Substitutions in a nanobody directed at a YHS domain-containing protein

The target is a YHS domain-containing protein from Flavobacteriia: MRKFIIIILAFVSFGINAQQTDYNLKKGYAAEGYDVTEYFNNKAVEGHKDFTHAYDGVKFKFANQANLDKFKANPTQFLPQYGGYCAYAVADKGKKVGVDPETFEIRDGKLYLFYNSWGNNTLENWTEEGPEKLKAQADAAWAKVQYEKS

The starting nanobody, numbered sequentially rather than by an antibody scheme, is: QVQLQESGGGLVQAGGSLRLSCAASGGSFIPDAMAWFRQAPGKAREFAAGIEFYGDRTDYEDSVKGRFTISRDNAKNTMYLQMNSLKPEDTAVYYCAAVTGAGSGYPGSEDYYDYWGKGTQVTVSS

Predicted starting complex, target first:
């Protein structure tokens, strides 16, 4: 006497939403559509629609072909920390907050972006309160939220 | 995809009060700032009050300072405008506006905001 019992076990959807870092996207582009390579020349420069590239499912714009080629050669060199969310807000409250793409810092070869609007410049707060301490706080907080979609 | 819905408008006598609400919906929409703009008949739409969500900073047009209070309720995804001591010159269509990330220009400009409601009429009789 055989009974067919179809047991639908819980499906663990490994790889469906796994391990993709959340990015702060504006109109579908990281870094508010600014060229992430130009920050490493200490300049905030808008990307151009003709020079775009998707890396790991995230779209980036570049000011010219040379910058696009530079990014493609070493993408992880230029990625903004904390998905391009405000580094101070991540450090202070573990919150994903938008940024002013003109308010940035390169520190130890890494790109940090900051909220700066309504008379509140969080890069100033970051600098005054201690960037190395806050970086450690932001790294710890980001580990908890980095895969959550905003 | 994002929808903003105003409510709470109506007719009120001068000196009275109204409370406007703006509900945001559409996926996981979380604004970085929201504002109320108003458009009197025959006039351009202009900023009345705004709030940014990170530091709770607010701003008001001079003619409404001390009479209007903007606030929000994180639990309900709702922004409010408490309007006290209303005057006939406050008569307008009131629009809710929102932005994610940094807006274009300054927060008192329409171009700063990407999302707009359809408006609610406020009429203040003398």
């Amino acid at each position: 006497m055989r009974k067919f019992i179809i047991i639908i076990l819980a499906f663990v959807s490994f790889g469906i939403n796994a391990q993709q870092t959340d990015y702060n996207l504006k109109k579908g582009y990281a870094a508010e559509g600014y060229d992430v390579t130009e920050y490493f020349n200490n300049k905030a420069v808008e990307g151009h629609k003709d020079f775009t590239h998707a890396y790991d499912g995230v779209k980036f714009k570049f000011a010219n072909q040379a910058n696009l080629d530079k990014f493609k050669a070493n993408p992880t060199q230029f990625l903004p920390q904390y998905g391009g969310y405000c580094a101070y807000a991540v450090a202070d409250k573990g919150k994903k907050v938008g940024v002013d793409p003109e308010t940035f810092e390169i520190r130890d070869g890494k790109l940090y972006l900051f909220y700066n609007s309504w008379g509140n410049n969080t890069l100033e707060n970051w600098t005054e309160e201690g960037p190395e301490k806050l970086k450690a706080q932001a790294d710890a907080a980001w580990a908890k939220v980095q895969y959550e979609k905003s | 995809q994002v929808q903003l819905q105003e409510s709470g408008g109506g007719l009120v006598q001068a000196g009275g009060s109204l409370r406007l609400s703006c509900a945001a919906s559409g996926g996981s929409f979380i604004p970085d700032a929201m504002a109320w703009f108003r458009q009197a008949p025959g006039k351009a739409r202009e900023f009345a009050a705004g709030i940014e969500f990170y530091g709770d900073r607010t701003d008001y047009e001079d003619s409404v300072k001390g009479r209007f209070t903007i606030s929000r309720d994180n639990a309900k995804n709702t922004m409010y405008l408490q309007m006290n001591s209303l005057k006939p010159e406050d008569t307008a269509v009131y629009y809710c506006a929102a932005v994610t990330g940094a807006g274009s220009g300054y927060p008192g400009s329409e171009d700063y905001y990407d999302y707009w409601g359809k408006g609610t009429q406020v009429t203040v009789s003398s």

All structures and outcomes described here are computed predictions, and none has been measured experimentally.

The first design changes Gly103 to Asn in the binder's CDR3, and in the model it appears to bind the target less well. The glycine only grazes target Lys26, and with asparagine the binder cannot be placed reliably. So faint a contact does not explain the loss. The starting sequence remains the baseline, the best design so far.

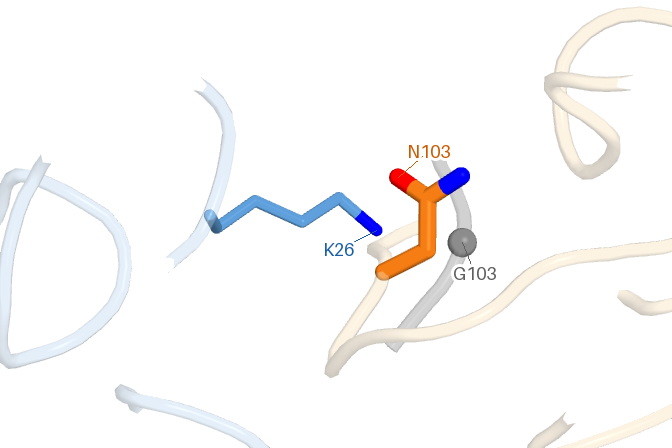
Gly103 to Asn, laid onto the earlier pose near target Lys26, with the old residue gray, the new one orange and the target blue. Dashes in these pictures mark polar contacts in a single prediction; the text follows the consensus of the predictions, so the two can differ.

With Ser28 to Trp in CDR1 and Pro107 to Ser in CDR3, predicted affinity falls. In the baseline, Ser28 hydrogen-bonds to the backbone of target Ser150, and Pro107 rests against target Trp118. The variant has no dependable bound arrangement. Either losing the serine's hydroxyl or removing the proline's nonpolar ring could be responsible, and neither substitution is kept.

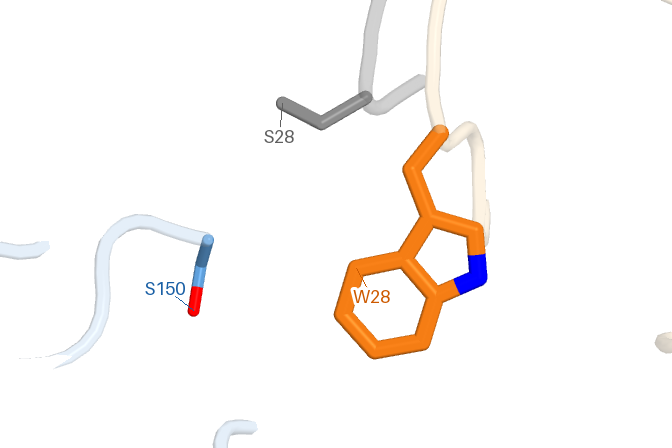
Ser28 to Trp, laid onto the earlier pose, with target Ser150.

Under Gly55 to Phe in CDR2 and Ala102 to Ser in CDR3, modelled binding is better. Gly55 has no stable partner, whereas the phenylalanine lies against target Tyr115, Asn120 and Thr122, plausibly covering surface that glycine leaves bare. Binder residue 102 keeps its backbone hydrogen bond to target Lys26, and trades packing against target Asp100 for contact with target Val99, including a hydrogen bond to that residue's backbone. Elsewhere, binder Tyr54 reaches target Lys95, and binder Arg57 leaves target Trp118. The gain cannot be assigned to either substitution alone, and both enter the baseline.

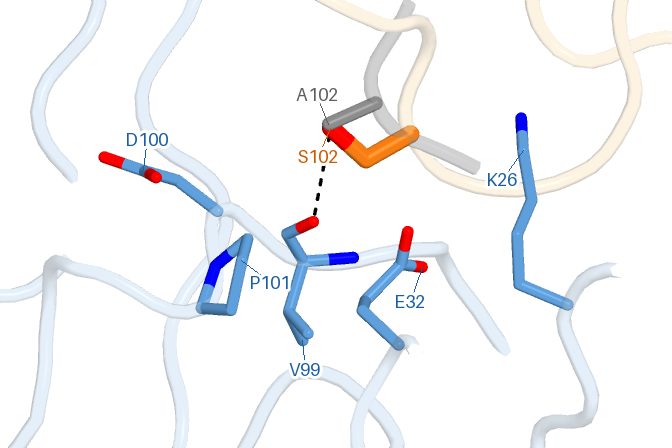
Ala102 to Ser, with target Lys26, Glu32, Val99, Asp100 and Pro101.

Consider Glu52 to Asn in CDR2. Relative to the baseline, computed affinity is lowered. The glutamate hydrogen-bonds to target Tyr115 and lies against target Trp118. A shorter, neutral asparagine may fail to reach the tyrosine, although the variant's placement is too uncertain to confirm this. Glu52 stays.

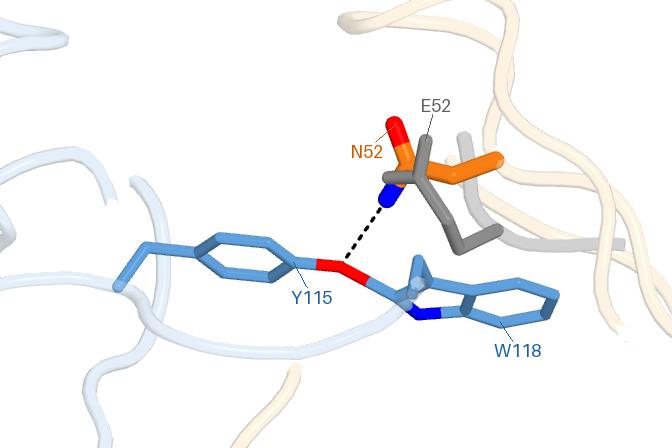
Glu52 to Asn, with target Tyr115 and Trp118.

The design carrying Gly50 to Arg in CDR2 is predicted to bind far more loosely than the baseline. Gly50 sits at the very edge of contact with target Trp118, and no convincing complex emerges with arginine. There is probably little room here for a long, charged side chain, and the glycine is retained.

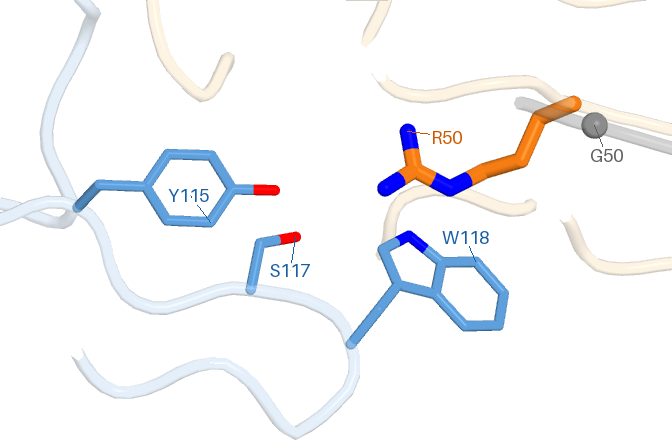
Gly50 to Arg, with target Tyr115, Ser117 and Trp118.

In the model, Tyr54 to Met in CDR2 appears to leave the nanobody a poorer binder. The tyrosine lies across target Ala89, Lys93, Lys95 and Val97 and hydrogen-bonds to target Asp92. Methionine is hydrophobic but offers neither a flat ring nor a hydroxyl, which may be why the variant finds no well-defined position. The baseline is unchanged.

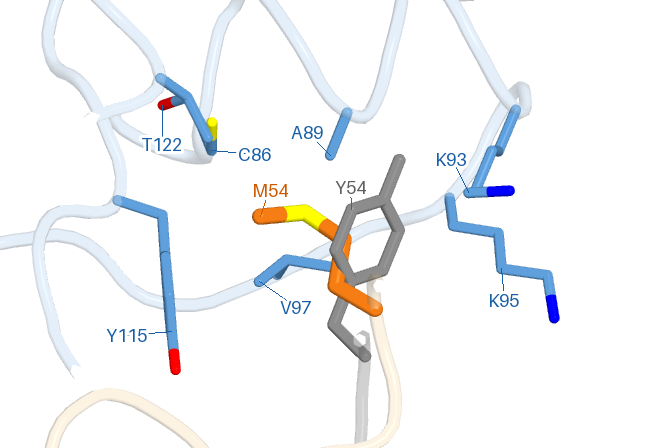
Tyr54 to Met, with target residues including Ala89, Lys93, Lys95 and Val97.

With Ala33 to Tyr in CDR1 and Asp59 to Ile in CDR2, expected affinity drops. Both original residues touch target Trp118, and the way the variant binds is unresolved. Added bulk could crowd the tryptophan, but the two effects cannot be separated here. Both substitutions are discarded.

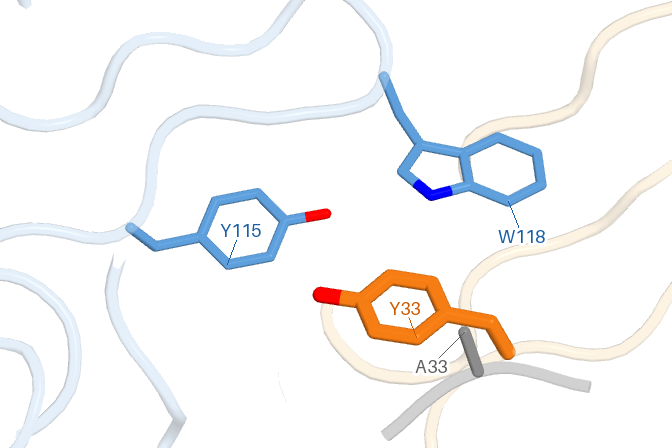
Ala33 to Tyr, with target Tyr115 and Trp118.

Under Ala33 to Met alone, predicted binding is worse. The alanine's methyl group sits against target Trp118, while methionine gives no trustworthy complex. Together with the preceding design, this suggests a space that suits a small side chain, and Ala33 remains.

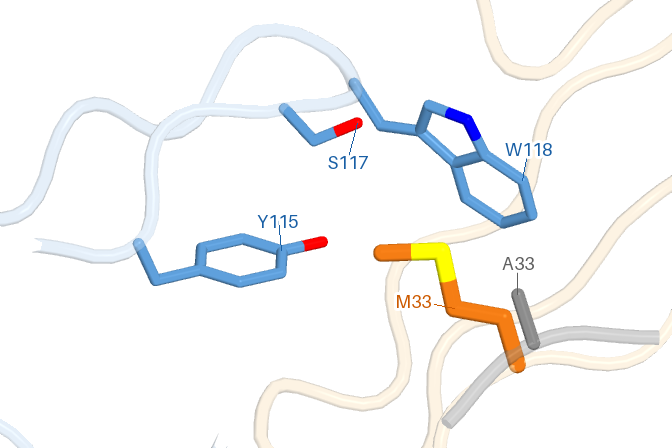
Ala33 to Met, with target Tyr115, Ser117 and Trp118.

Consider Val99 to Thr in the binder's CDR3. Computed affinity is raised above the baseline. Both residues merely brush target Lys26, though binder Tyr54 gains packing against target Tyr88. Threonine keeps valine's branched shape while exchanging a methyl for a hydroxyl, but the local contacts do not account for the benefit. Thr99 is carried forward.

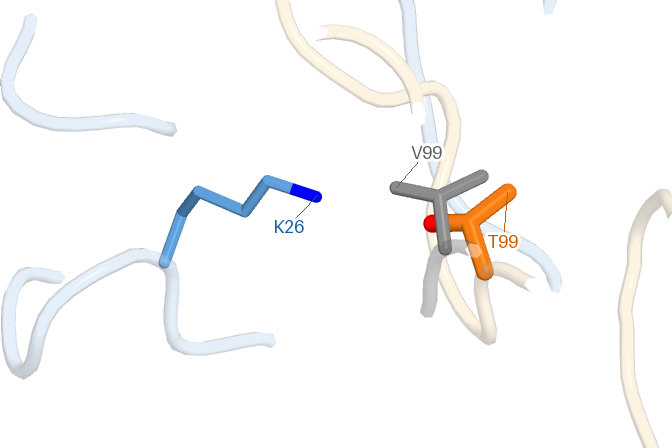
Binder Val99 to Thr, with target Lys26.

The design carrying Gly101 to Thr in CDR3 is predicted to bind more tightly than the baseline. The residue itself only swaps a glancing contact with target Gly98 for one with target Lys26, but the binder shifts on the target. Binder Gly103 now forms backbone-to-backbone hydrogen bonds with target Asp100 and Asn116, and binder Ser104 settles against that aspartate. Binder Tyr54 meanwhile loses target Tyr88, Asp92 and Lys93. Threonine is less flexible than glycine and may favor a loop shape that allows the backbone pairing. It joins the baseline.

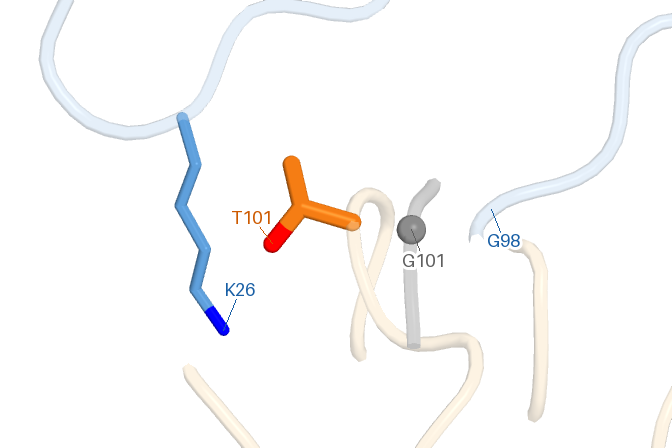
Gly101 to Thr, with target Lys26 and Gly98.

In the model, Arg57 to Ile in CDR2 appears to improve binding. The arginine contacts target Asn120, and isoleucine keeps that contact while adding target Trp118. Binder Glu52 also gains packing against target Tyr115. A compact hydrophobic group plausibly suits the indole ring better than a flexible, charged one, and Ile57 is adopted.

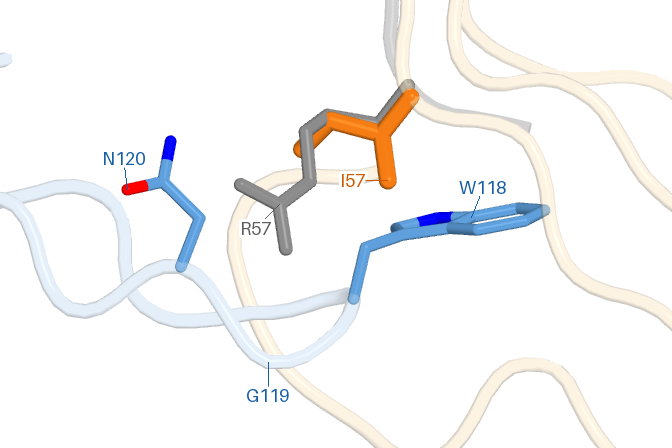
Arg57 to Ile, with target Trp118, Gly119 and Asn120.

With Phe55 to Asp in CDR2 and Ser102 to Tyr in CDR3, predicted affinity falls sharply. In the baseline, Phe55 nestles against target Tyr88, Tyr115 and Thr122, while Ser102 now only skims target Tyr115. The variant cannot be positioned with any certainty. Aspartate would put a charge against a largely aromatic patch, and tyrosine might crowd CDR3, so either could contribute. Neither is kept.

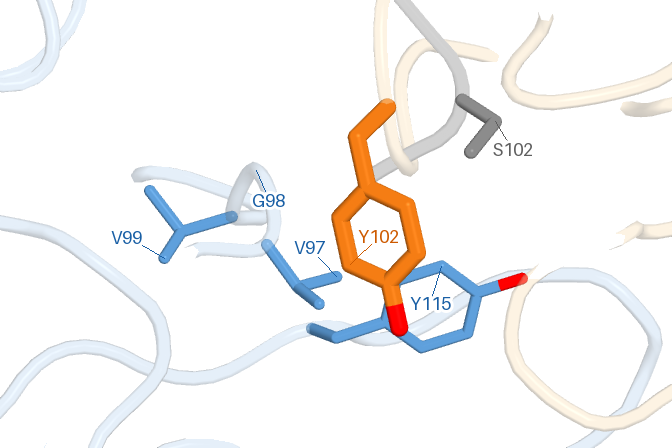
Ser102 to Tyr, laid onto the earlier pose, with target Val97, Gly98, Val99 and Tyr115.

Under Gly50 to Tyr in CDR2, modelled binding is far worse. The glycine hardly meets target Trp118, yet tyrosine, like arginine before it, leaves no credible bound structure. Since an aromatic and a charged residue fare alike, size is the likelier problem. The baseline keeps Gly50.

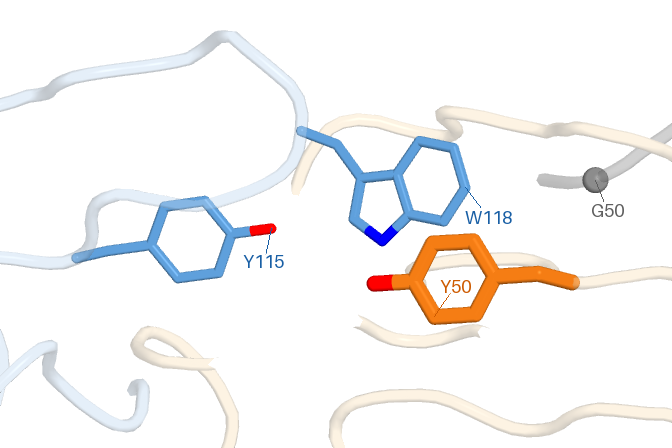
Gly50 to Tyr, with target Tyr115 and Trp118.

Consider Gly103 to His in CDR3. Computed affinity is greatly lowered relative to the baseline. The glycine's backbone hydrogen bonds with target Asp100 and Asn116 give way to a backbone bond to target Ser117, while binder Gly105 loses its own bond to that serine. New contacts of binder Ser102 with target Gly98 and binder Tyr112 with target Ser117 apparently do not compensate. The side chain seems to disturb the fit of the loop, and it is not retained.

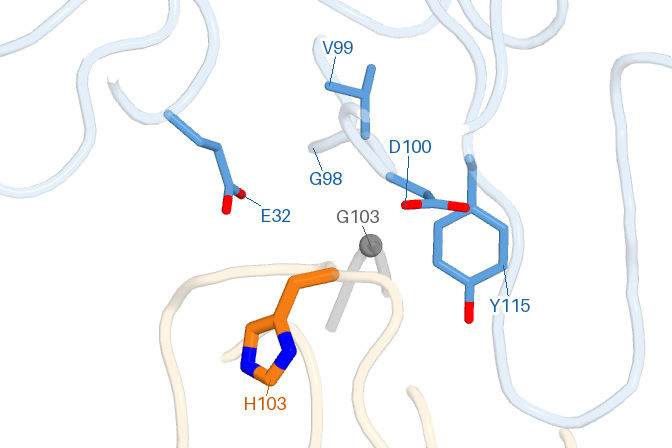
Gly103 to His, with target Glu32, Gly98, Val99, Asp100 and Tyr115.

Gly103 to Asn, now made on the current baseline, is predicted to loosen binding. The backbone pairing with target Asp100 and Asn116 disappears, leaving only faint contacts with those residues and with target Glu32, Val99, Tyr115 and Ser117. Asparagine can adopt some backbone conformations typical of glycine, but it seems an inadequate stand-in here. Gly103 stays.

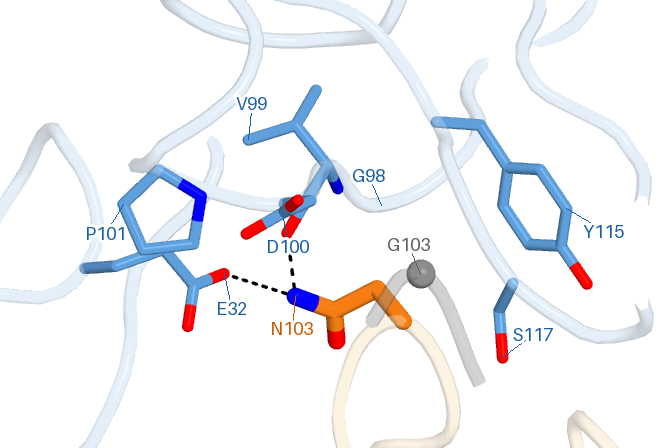
Gly103 to Asn, with target residues including Val99, Asp100, Tyr115 and Ser117.

In the model, Thr101 to Gly with Ser104 to Thr, both in CDR3, appears to leave binding much weaker. Thr101 has no lasting target contact, and the restored glycine only brushes the surface, while Thr104 scarcely reaches target Asp100, against which the serine rests. The binder shifts: its Asp32 bonds to the backbone of target Gly98, and its Tyr54 recovers target Asp92 and Lys93. However, binder Ile57, Asp59 and Gly103 lose target Asn120, Trp118 and Asn116, respectively. This fits an indirect, loop-shaping role for Thr101, although Thr104 may share the blame. The baseline stands.

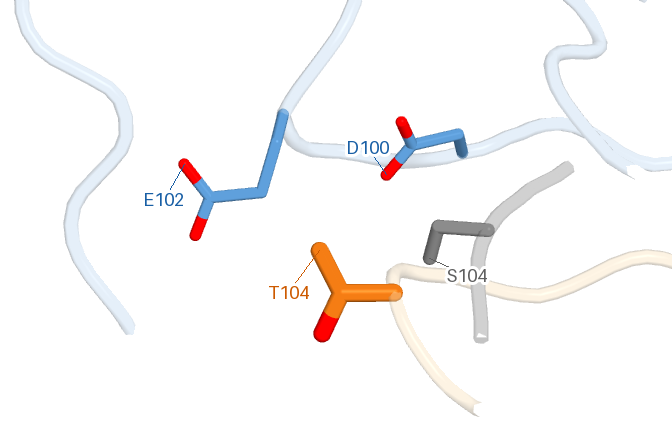
Ser104 to Thr, with the old binder laid onto the new pose, near target Asp100 and Glu102.

With Gly103 to Glu and Tyr112 to Val in CDR3, expected affinity drops steeply. As with histidine, binder residue 103 exchanges its backbone pairing for a bond to target Ser117, which binder Gly105 loses. Tyr112 both hydrogen-bonds to and leans against target Trp118, whereas the shorter valine has no consistent partner. Binder Glu52 also loses its packing against target Tyr115. Both substitutions plausibly do harm, and both are dropped.

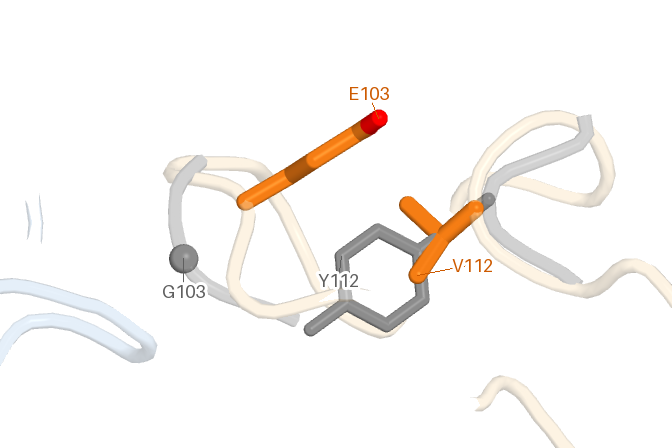
Gly103 to Glu and Tyr112 to Val, with the old binder laid onto the new pose and no target residue near enough to draw.

Under Gly103 to Ser, predicted binding is far worse. Serine fits against target Gly98 and Val99 and hydrogen-bonds to the latter's backbone, but the pairing with target Asp100 and Asn116 is gone, as is the bond from binder Gly105 to target Ser117. Even a small side chain is costly, suggesting that the loop needs glycine's close approach or conformational freedom. The baseline is kept.

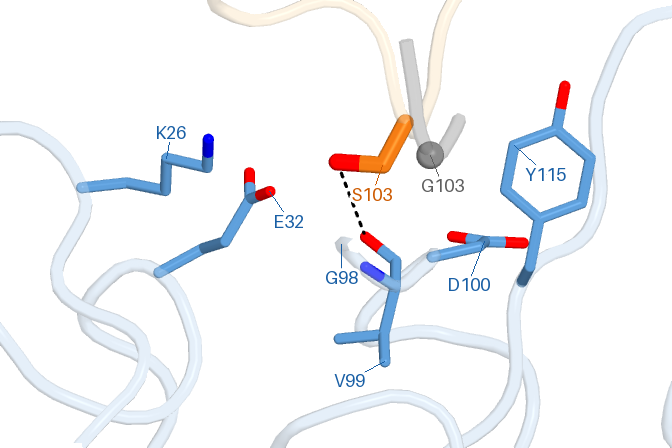
Gly103 to Ser, with target residues including Gly98, Val99, Asp100 and Tyr115.

The best design overall combines Gly55 to Phe, Arg57 to Ile, Val99 to Thr, Gly101 to Thr and Ala102 to Ser. It is predicted to bind far better than the starting nanobody, through a confidently modelled interface.

Its sequence is: QVQLQESGGGLVQAGGSLRLSCAASGGSFIPDAMAWFRQAPGKAREFAAGIEFYFDITDYEDSVKGRFTISRDNAKNTMYLQMNSLKPEDTAVYYCAATTTSGSGYPGSEDYYDYWGKGTQVTVSS

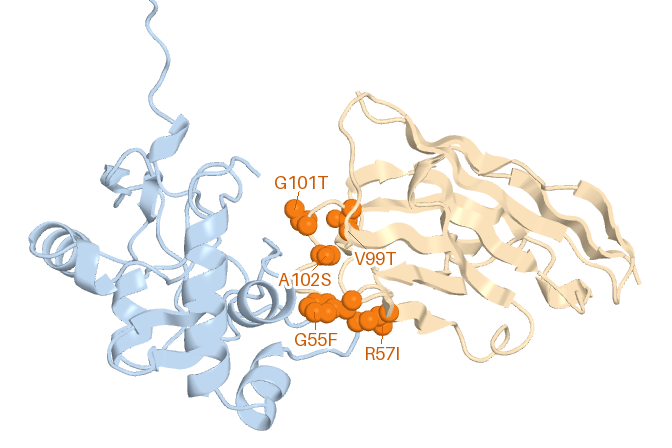
The final complex, with the target pale blue, the binder pale orange and the side chains that differ from the start as orange spheres.

The predictions favor a binder that surrounds target Trp118 without crowding it. Binder Ala33, Glu52, Ile57, Asp59, Pro107 and Tyr112 form this enclosure, with Tyr112 adding a hydrogen bond. Single substitutions support a small residue at 33, glutamate at 52 and a compact hydrophobic one at 57, while positions 59, 107 and 112 are tested only in pairs. Alongside, aromatic residues are favored: binder Tyr54 against target Val97, and binder Phe55, never varied alone, against target Tyr88, Tyr115 and Thr122.

In CDR3, the predictions favor backbone fit. Binder Gly103 pairs with target Asp100 and Asn116, binder Ser104 rests on that aspartate, and binder Gly105 bonds to target Ser117, while threonines at binder positions 99 and 101 seem to help indirectly. The binder changes they disfavor are bulk at 33 or 50, loss of the ring at 54, probably also at 55 and 112, and every tested replacement of Gly103.